# Reshaping a minibinder for an SRPBCC domain protein

The starting design is a 76-residue minibinder with three helices, lying against an SRPBCC domain-containing protein from Mycobacteriales.

Target sequence: MLAREIRTEVRIAAPPQRVWAVLTDFGTYGQWNPFFVAVTGVAEPGAALSLRTKLFERSTPRNFAVTVRVADPARKLEWGGGLGIPRLMDGVHGFELTADGGGTAVRHYERLTGLLVPPAGRLVSTLEKRYLTLNDALRRRAEQIAP

Starting binder: MTEKELRKKLKALMKVMSKLFEEEMASGNASPKKMRKIKKVMDAISKAKVEEDLDEIYELIFSLLSDDDDDDDDDN

Predicted starting complex, target first:
């Protein structure tokens, strides 16, 4: 089974607790998140999330049901599984938060597995670009929410 | 991307999709909706001529992997 990882980073001038609050306020994703345009669910391990996702900026949003794997407050949010054909492609998607001088360093990552991973290098590059855009939106949202 | 690189990628994608199609056909639980989505992907691969055609293929794969109904306009 072949695997590919997307790893991005962003520094946010807000404490990890505030970044966590933005990341886990799923009902407001449509106000800021350009990739996950609507999310329902709760940030608890084992819970289902419904992710309405745009692959490209002008794409028709598609719905994915995933399972929360990790929800460590102000430290790590991770979900995965539940894609319709896991042998074809499956993903584990996550955000790790580390306190950094009054702000937060965020690692935003995804590990993709499956039969499509070797021939889909441009898809992986597309997702990375979308995640960089998500990172900027997260930063703006978290820095905009004052104490 | 060169034309040769594109054709190699398209051939690899078709090989994966053809295998998936055969496995779905052989299962006792073949889904007509899933089969239609797989065929849409395979058709798009067979018609692709330029690198930009990969975007349509990826959109169709995204739809195949999603929970969404194939009806894009059922609410309007």
């Amino acid at each position: 089974m072949l695997a590919r990882e997307i790893r991005t980073e962003v520094r946010i001038a807000a404490p990890p607790q505030r970044v966590w609050a933005v990341l886990t306020d799923f009902g407001t994703y449509g106000q800021w998140n350009p990739f996950f345009v609507a999310v329902t669910g709760v940030a608890e391990p084992g819970a289902a999330l419904s992710l309405r996702t745009k692959l490209f900026e002008r794409s028709t949003p598609r719905n994915f049901a995933v399972t929360v794997r990790v929800a460590d407050p102000a430290r790590k949010l991770e979900w995965g599984g539940g894609l319709g054909i896991p042998r074809l492609m499956d993903g584990v998607h996550g955000f790790e938060l580390t306190a950094d001088g009054g702000g937060t360093a965020v690692r935003h990552y995804e590990r993709l597995t499956g039969l499509l991973v070797p021939p889909a290098g441009r898809l992986v590059s597309t997702l990375e670009k979308r995640y960089l855009t998500l990172n900027d939106a997260l930063r703006r949202r978290a820095e905009q929410i004052a104490p | 991307m060169t034309e040769k690189e594109l054709r190699k990628k398209l051939k690899a994608l078709m090989k994966v999709m053809s295998k998936l199609f055969e496995e779905e056909m052989a299962s006792g639980n073949a889904s007509p909706k899933k089969m239609r989505k797989i065929k849409k992907v395979m058709d798009a691969i067979s018609k692709a001529k330029v690198e930009e055609d990969l975007d349509e293929i990826y959109e169709l794969i995204f739809s195949l992997l999603s929970d969404d109904d194939d009806d894009d306009d059922d609410d309007n």

The binder's third helix runs from target R122 past L55 and F64 to I85, and the following loop hydrogen-bonds to target N63 and A65. Its first helix covers target L88, L115, L116 and P119, while the second touches I85. Every structure and binding outcome here is computed, not measured.

Substitutions always refer to the binder, and each mutant is built from and compared with the running best.

## 1. F62→D and D72→E

Binder F62 rests against target L55 and F64, while D72 has no lasting partner. What follows from F62→D with D72→E? Predicted binding is reduced. D62 keeps L55 but loses F64, and E72 remains unengaged. A charge probably suits this hydrophobic patch poorly, though the substitutions are not separated.

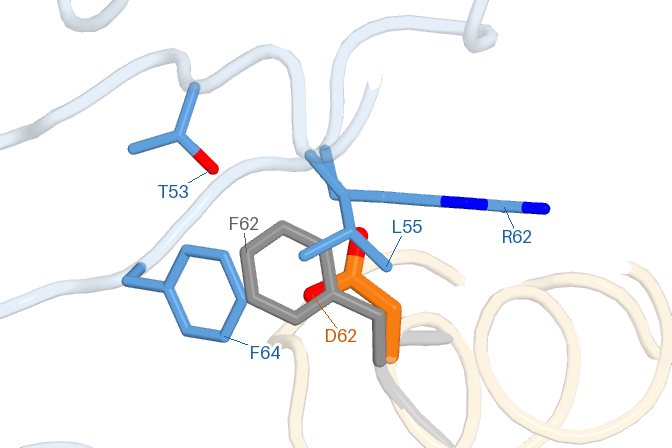
F62→D near target T53, L55, R62 and F64, with the old side chain gray, the new one orange and target residues blue. Only one of the repeated predictions is pictured each time, with dashes for its possible hydrogen bonds; some don't hold up in repeat predictions, and the text doesn't count them.

## 2. S63→A

Binder S63 touches target R62. What does S63→A do? Predicted binding is essentially unchanged, so the starting design stays. Alanine keeps the contact, suggesting that the hydroxyl contributes little.

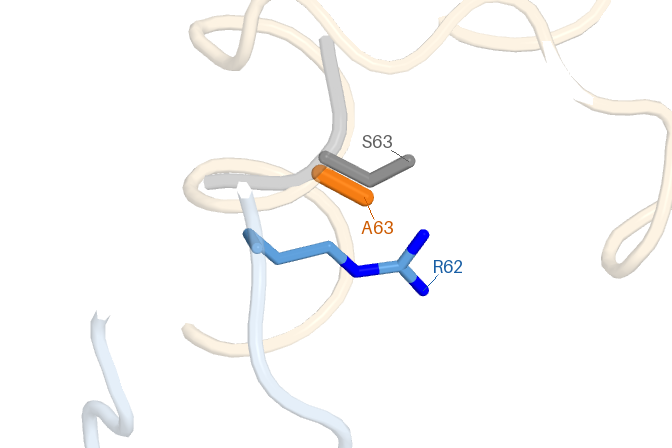
S63→A beside target R62.

## 3. F62→R

How does F62→R fare, replacing the ring that meets target L55 and F64? It is predicted to weaken binding greatly. The mutant has no reliable modelled placement, but the likely cost is a positive charge among hydrophobic residues and near target R62.

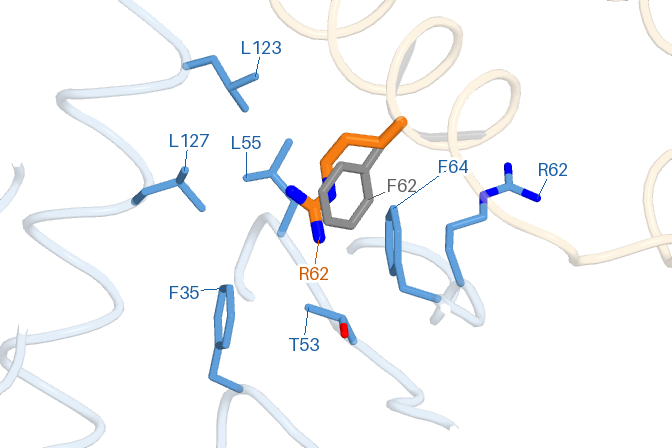
F62→R among target F35, L55, R62 and F64.

## 4. Y58→R and L64→E

Binder Y58 lies against target R122 and L123, and binder L64 against I85. What happens with Y58→R and L64→E? The calculation strongly disfavors the pair and leaves the binder's position uncertain. Both put charges at nonpolar contacts, and either could be responsible.

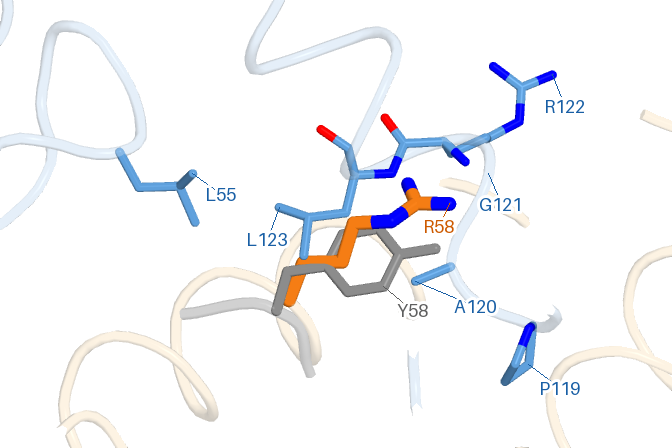
Y58→R near target R122 and L123, with the mutant laid onto the earlier design's pose.

## 5. Y58→V and E59→G

Next to binder Y58, which meets target R122 and L123, binder E59 touches target F56 and hydrogen-bonds to S59. What comes of Y58→V with E59→G? Predicted binding falls sharply. No trustworthy arrangement emerges. Smaller side chains plausibly give up contact surface, and glycine may also loosen the helix.

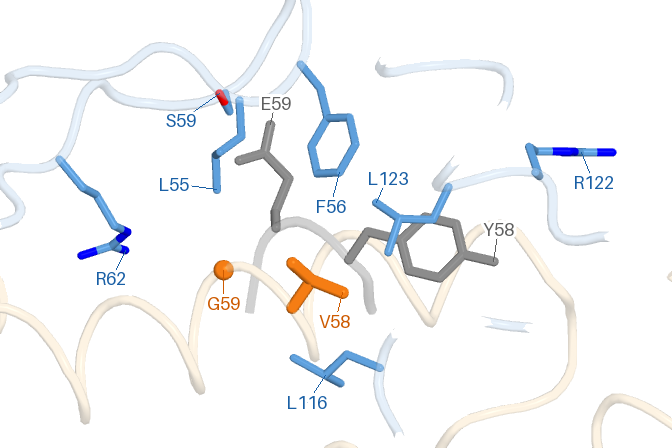
Y58→V and E59→G near target F56, S59, R122 and L123.

## 6. D55→E and F62→L

Binder D55 contacts target F56, and binder F62 contacts target L55 and F64. How do D55→E and F62→L compare? They are disfavored by the calculation. E55 only grazes F56, and L62 no longer reaches F64. Hydrophobicity alone may be insufficient at position 62, although E55 could share the blame.

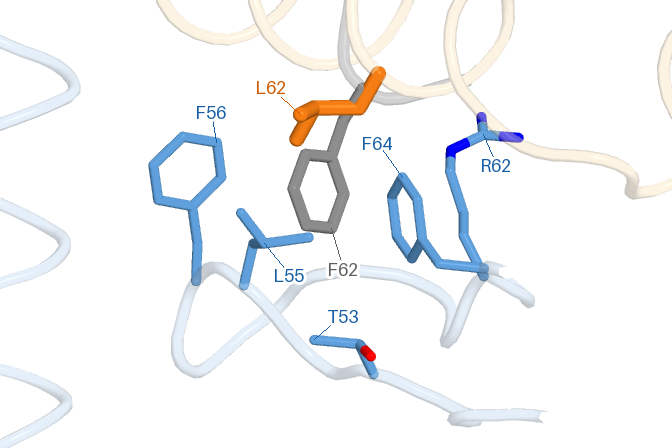
F62→L near target L55, F56 and F64.

## 7. I61→L and S66→E

Binder I61 meets target L116, and S66 meets target F64. What is the effect of I61→L with S66→E? Predicted binding is greatly reduced. L61 retains L116, while E66 leaves F64 for a salt bridge with target R62. Hydrogen bonds to the target backbone at G84 and A65 disappear, perhaps outweighing the new charge pair.

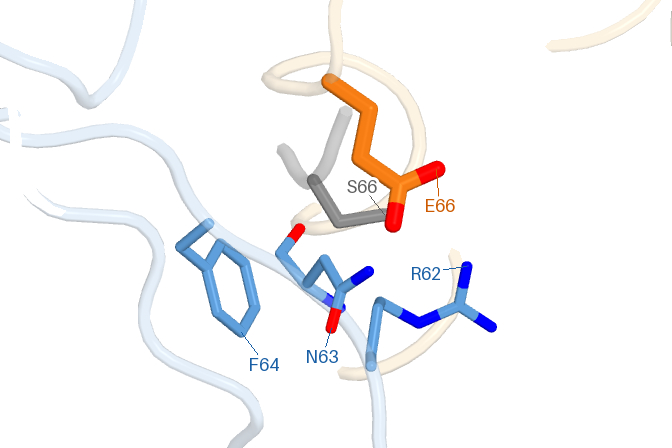
S66→E beside target R62, N63 and F64.

## 8. L65→A

Binder L65 touches target I85 and forms a backbone hydrogen bond with G84. Does L65→A change anything? Predicted binding stays about level, and leucine is retained. Alanine contacts target L83 and I85 without the G84 bond, so a large side chain seems unnecessary here.

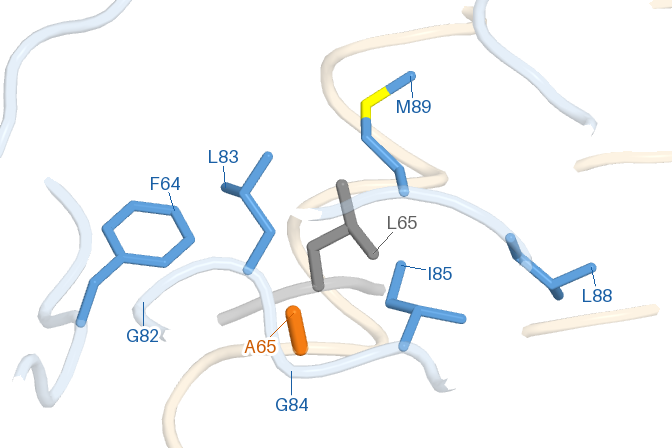
L65→A near target L83, G84 and I85.

## 9. L65→F

What about L65→F, at the same site beside target G84 and I85? The calculation shows no clear preference, so L65 remains. The ring lies against target I85 and L88, suggesting room for nonpolar residues of quite different sizes.

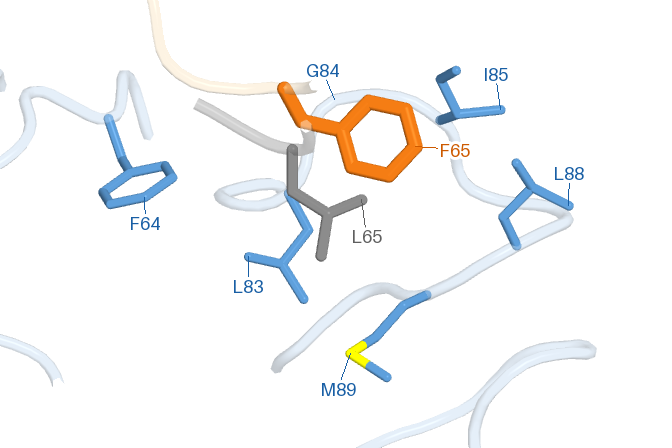
L65→F near target I85, L88 and M89.

## 10. K34→Y and L65→E

Binder K34 and L65 both touch target I85. How do K34→Y and L65→E fare together? They are predicted to weaken binding. Y34 finds no consistent partner, and E65 sits against target L83, G84 and I85. Either the lost contact or a carboxylate in nonpolar surroundings could explain this.

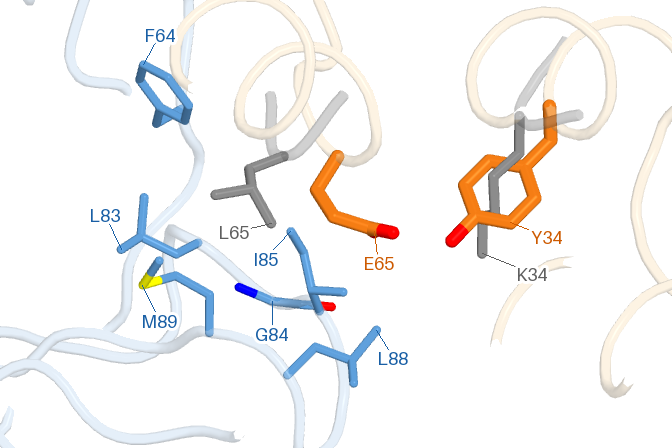
L65→E and K34→Y near target L83, G84 and I85.

## 11. K9→Q

Binder K9 only brushes target P119, G121 and R122. What does K9→Q bring? Predicted binding is much the same, and lysine stays. Glutamine merely skims P119, so removing the positive charge apparently achieves little by itself.

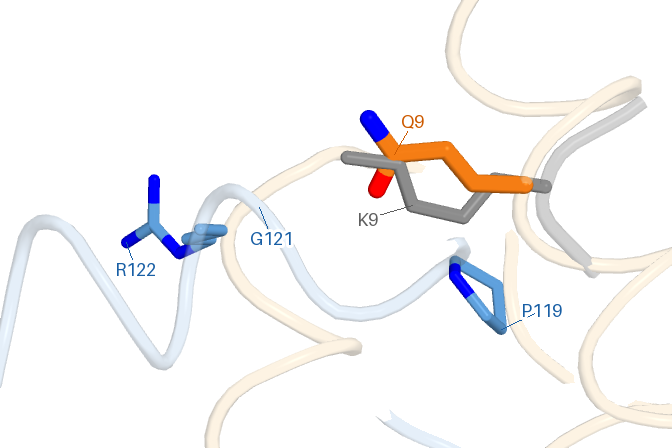
K9→Q near target P119, G121 and R122.

## 12. E51→R and L54→Y

Binder E51 forms a salt bridge with target R122, which binder L54 also touches. What follows from E51→R with L54→Y? The pair is strongly disfavored by the calculation. Y54 gains a hydrogen bond to the target's P119 backbone, but R51 places a like charge beside R122. Trading attraction for repulsion is the likeliest cause.

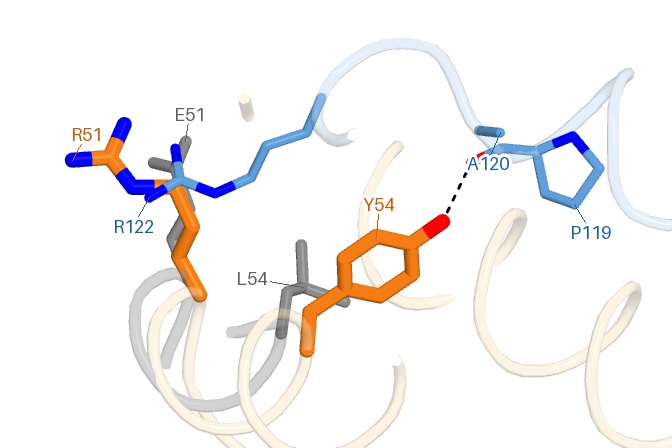
E51→R and L54→Y near target P119, A120 and R122.

## 13. F62→W and D67→T

Binder F62 sits against target L55 and F64, while D67 hydrogen-bonds to the target backbone at N63 and A65. What do F62→W and D67→T do? Predicted binding is improved, and this mutant becomes the running best.

W62 keeps both contacts, adds target R62 and L127, and hydrogen-bonds to T53. T67 bonds to the target's N63 backbone, while binder D68 gains a salt bridge with target R62. The larger ring, with its NH donor, probably fills the site better, but the credit cannot be divided.

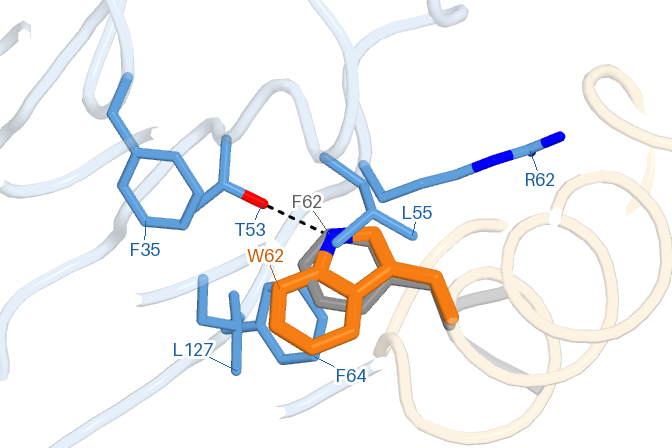
F62→W among target T53, L55, F64 and L127.

## 14. K9→E and S63→N

Binder K9 hovers near target P119 and G121, and S63 touches target R62. How does K9→E with S63→N compare? It is predicted to strengthen binding, and both substitutions join the running best. E9 hydrogen-bonds to the backbone of target R122, and binder N63 to target R62. The earlier Q9 and A63 made neither bond, so either new link may be what helps.

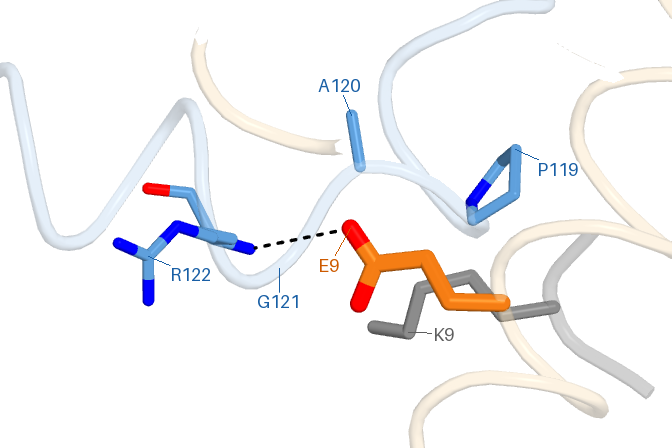
K9→E near target P119, G121 and R122.

## 15. L13→S and D68→F

Binder L13 covers target P119, while D68 forms a salt bridge with target R62 and hydrogen bonds with target N63. What results from L13→S and D68→F? Predicted binding is reduced. S13 hardly reaches P119, and F68 touches target N63 and A65 without those polar links. Both losses may contribute.

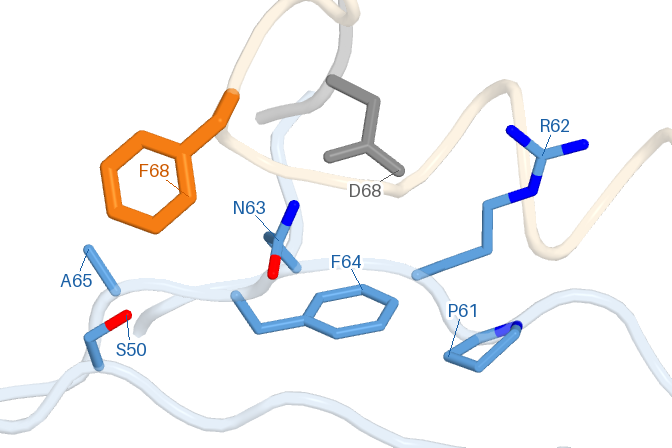
D68→F near target R62, N63 and A65.

## 16. D55→I

In the running best, binder D55 touches target F56 and forms a salt bridge with R122. What does D55→I do? The calculation disfavors it. Isoleucine keeps F56 but cannot pair with the arginine, and binder E9 and L54 also lose links to R122. This weaker grip on R122 probably explains the drop.

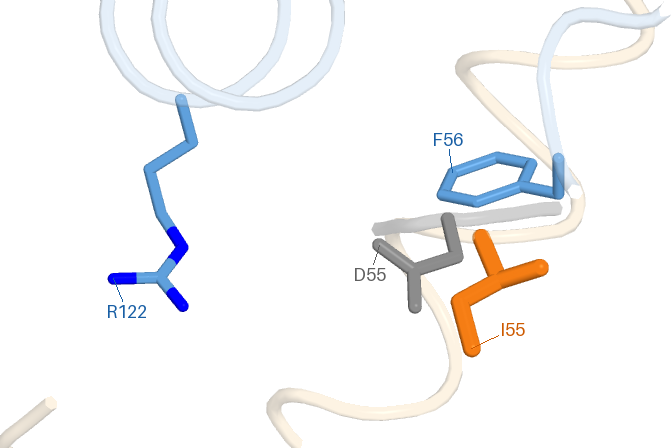
D55→I beside target F56 and R122.

## 17. L20→F

Binder L20 rests on target I85 and L88. How does L20→F fare? It is favored by the calculation and enters the running best. F20 keeps both contacts and adds target R87, while binder V16 and M17 gain contact with L116. The broader ring seems to seat the first helix more fully.

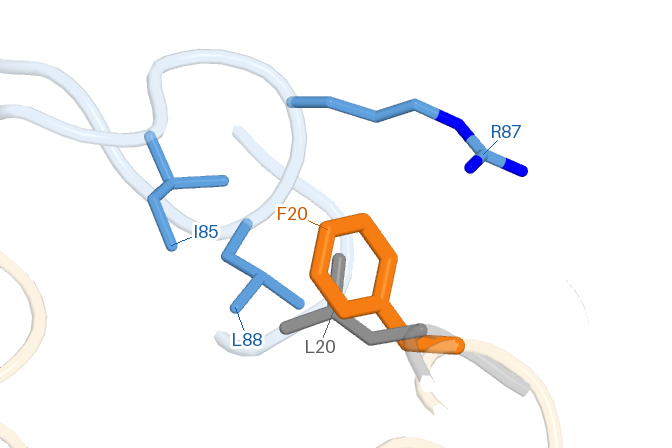
L20→F beside target I85, R87 and L88.

## 18. L65→S

Binder L65 now touches target M89 and keeps its backbone bond with G84. What happens with L65→S? It is predicted to weaken binding greatly. Serine contacts target F64, L83 and I85, and bonds to the L83 backbone instead of G84. Since alanine and phenylalanine were tolerated without the G84 bond, polarity seems the likelier problem, although those mutants had an earlier background.

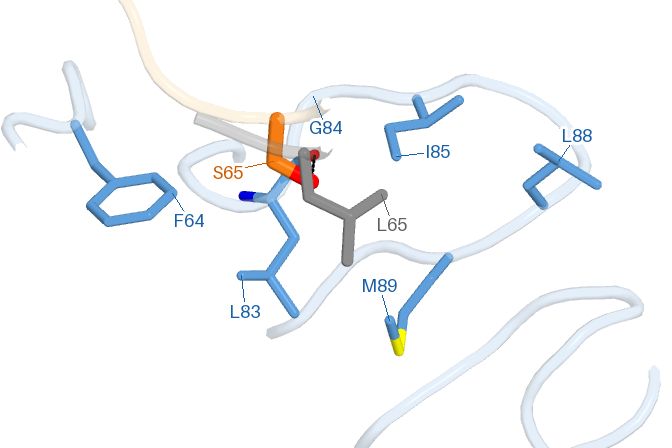
L65→S near target L83, G84, I85 and M89.

## What this target wants from a binder

The overall best is mutant 17, carrying K9→E, L20→F, F62→W, S63→N and D67→T. Its interface is confidently modelled, and its predicted binding is far better than the start's.

Final binder: MTEKELRKELKALMKVMSKFFEEEMASGNASPKKMRKIKKVMDAISKAKVEEDLDEIYELIWNLLSTDDDDDDDDN

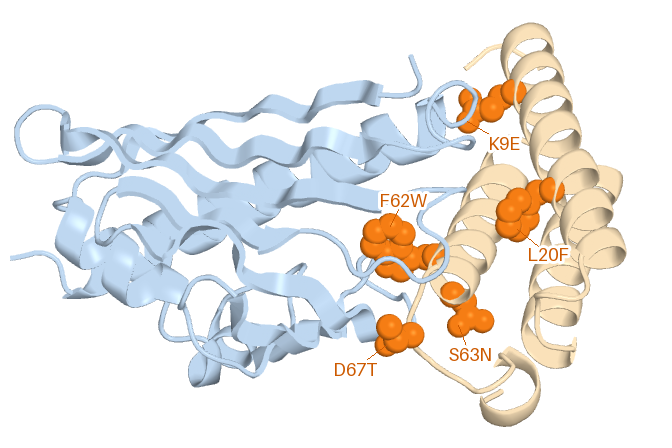
The whole final complex, with the target pale blue, the binder pale orange and side chains that differ from the start as orange spheres.

The predictions favor large aromatics at two binder positions: tryptophan at 62, among target T53, L55, F64 and L127, and phenylalanine at 20, against I85, R87 and L88. Position 65 accepts small or large nonpolar residues. Binder L13, Y58 and L64 look worth keeping, though each was changed only in pairs.

Around these contacts, the favored designs engage two target arginines. R122 meets acidic binder residues at 9, 51 and 55, while target R62 meets binder N63 and D68. Binder T67 ties the loop to the target's backbone.

The predictions argue against charged or smaller residues at binder position 62, polar residues at 65, and removing or reversing the negative charges facing target R122.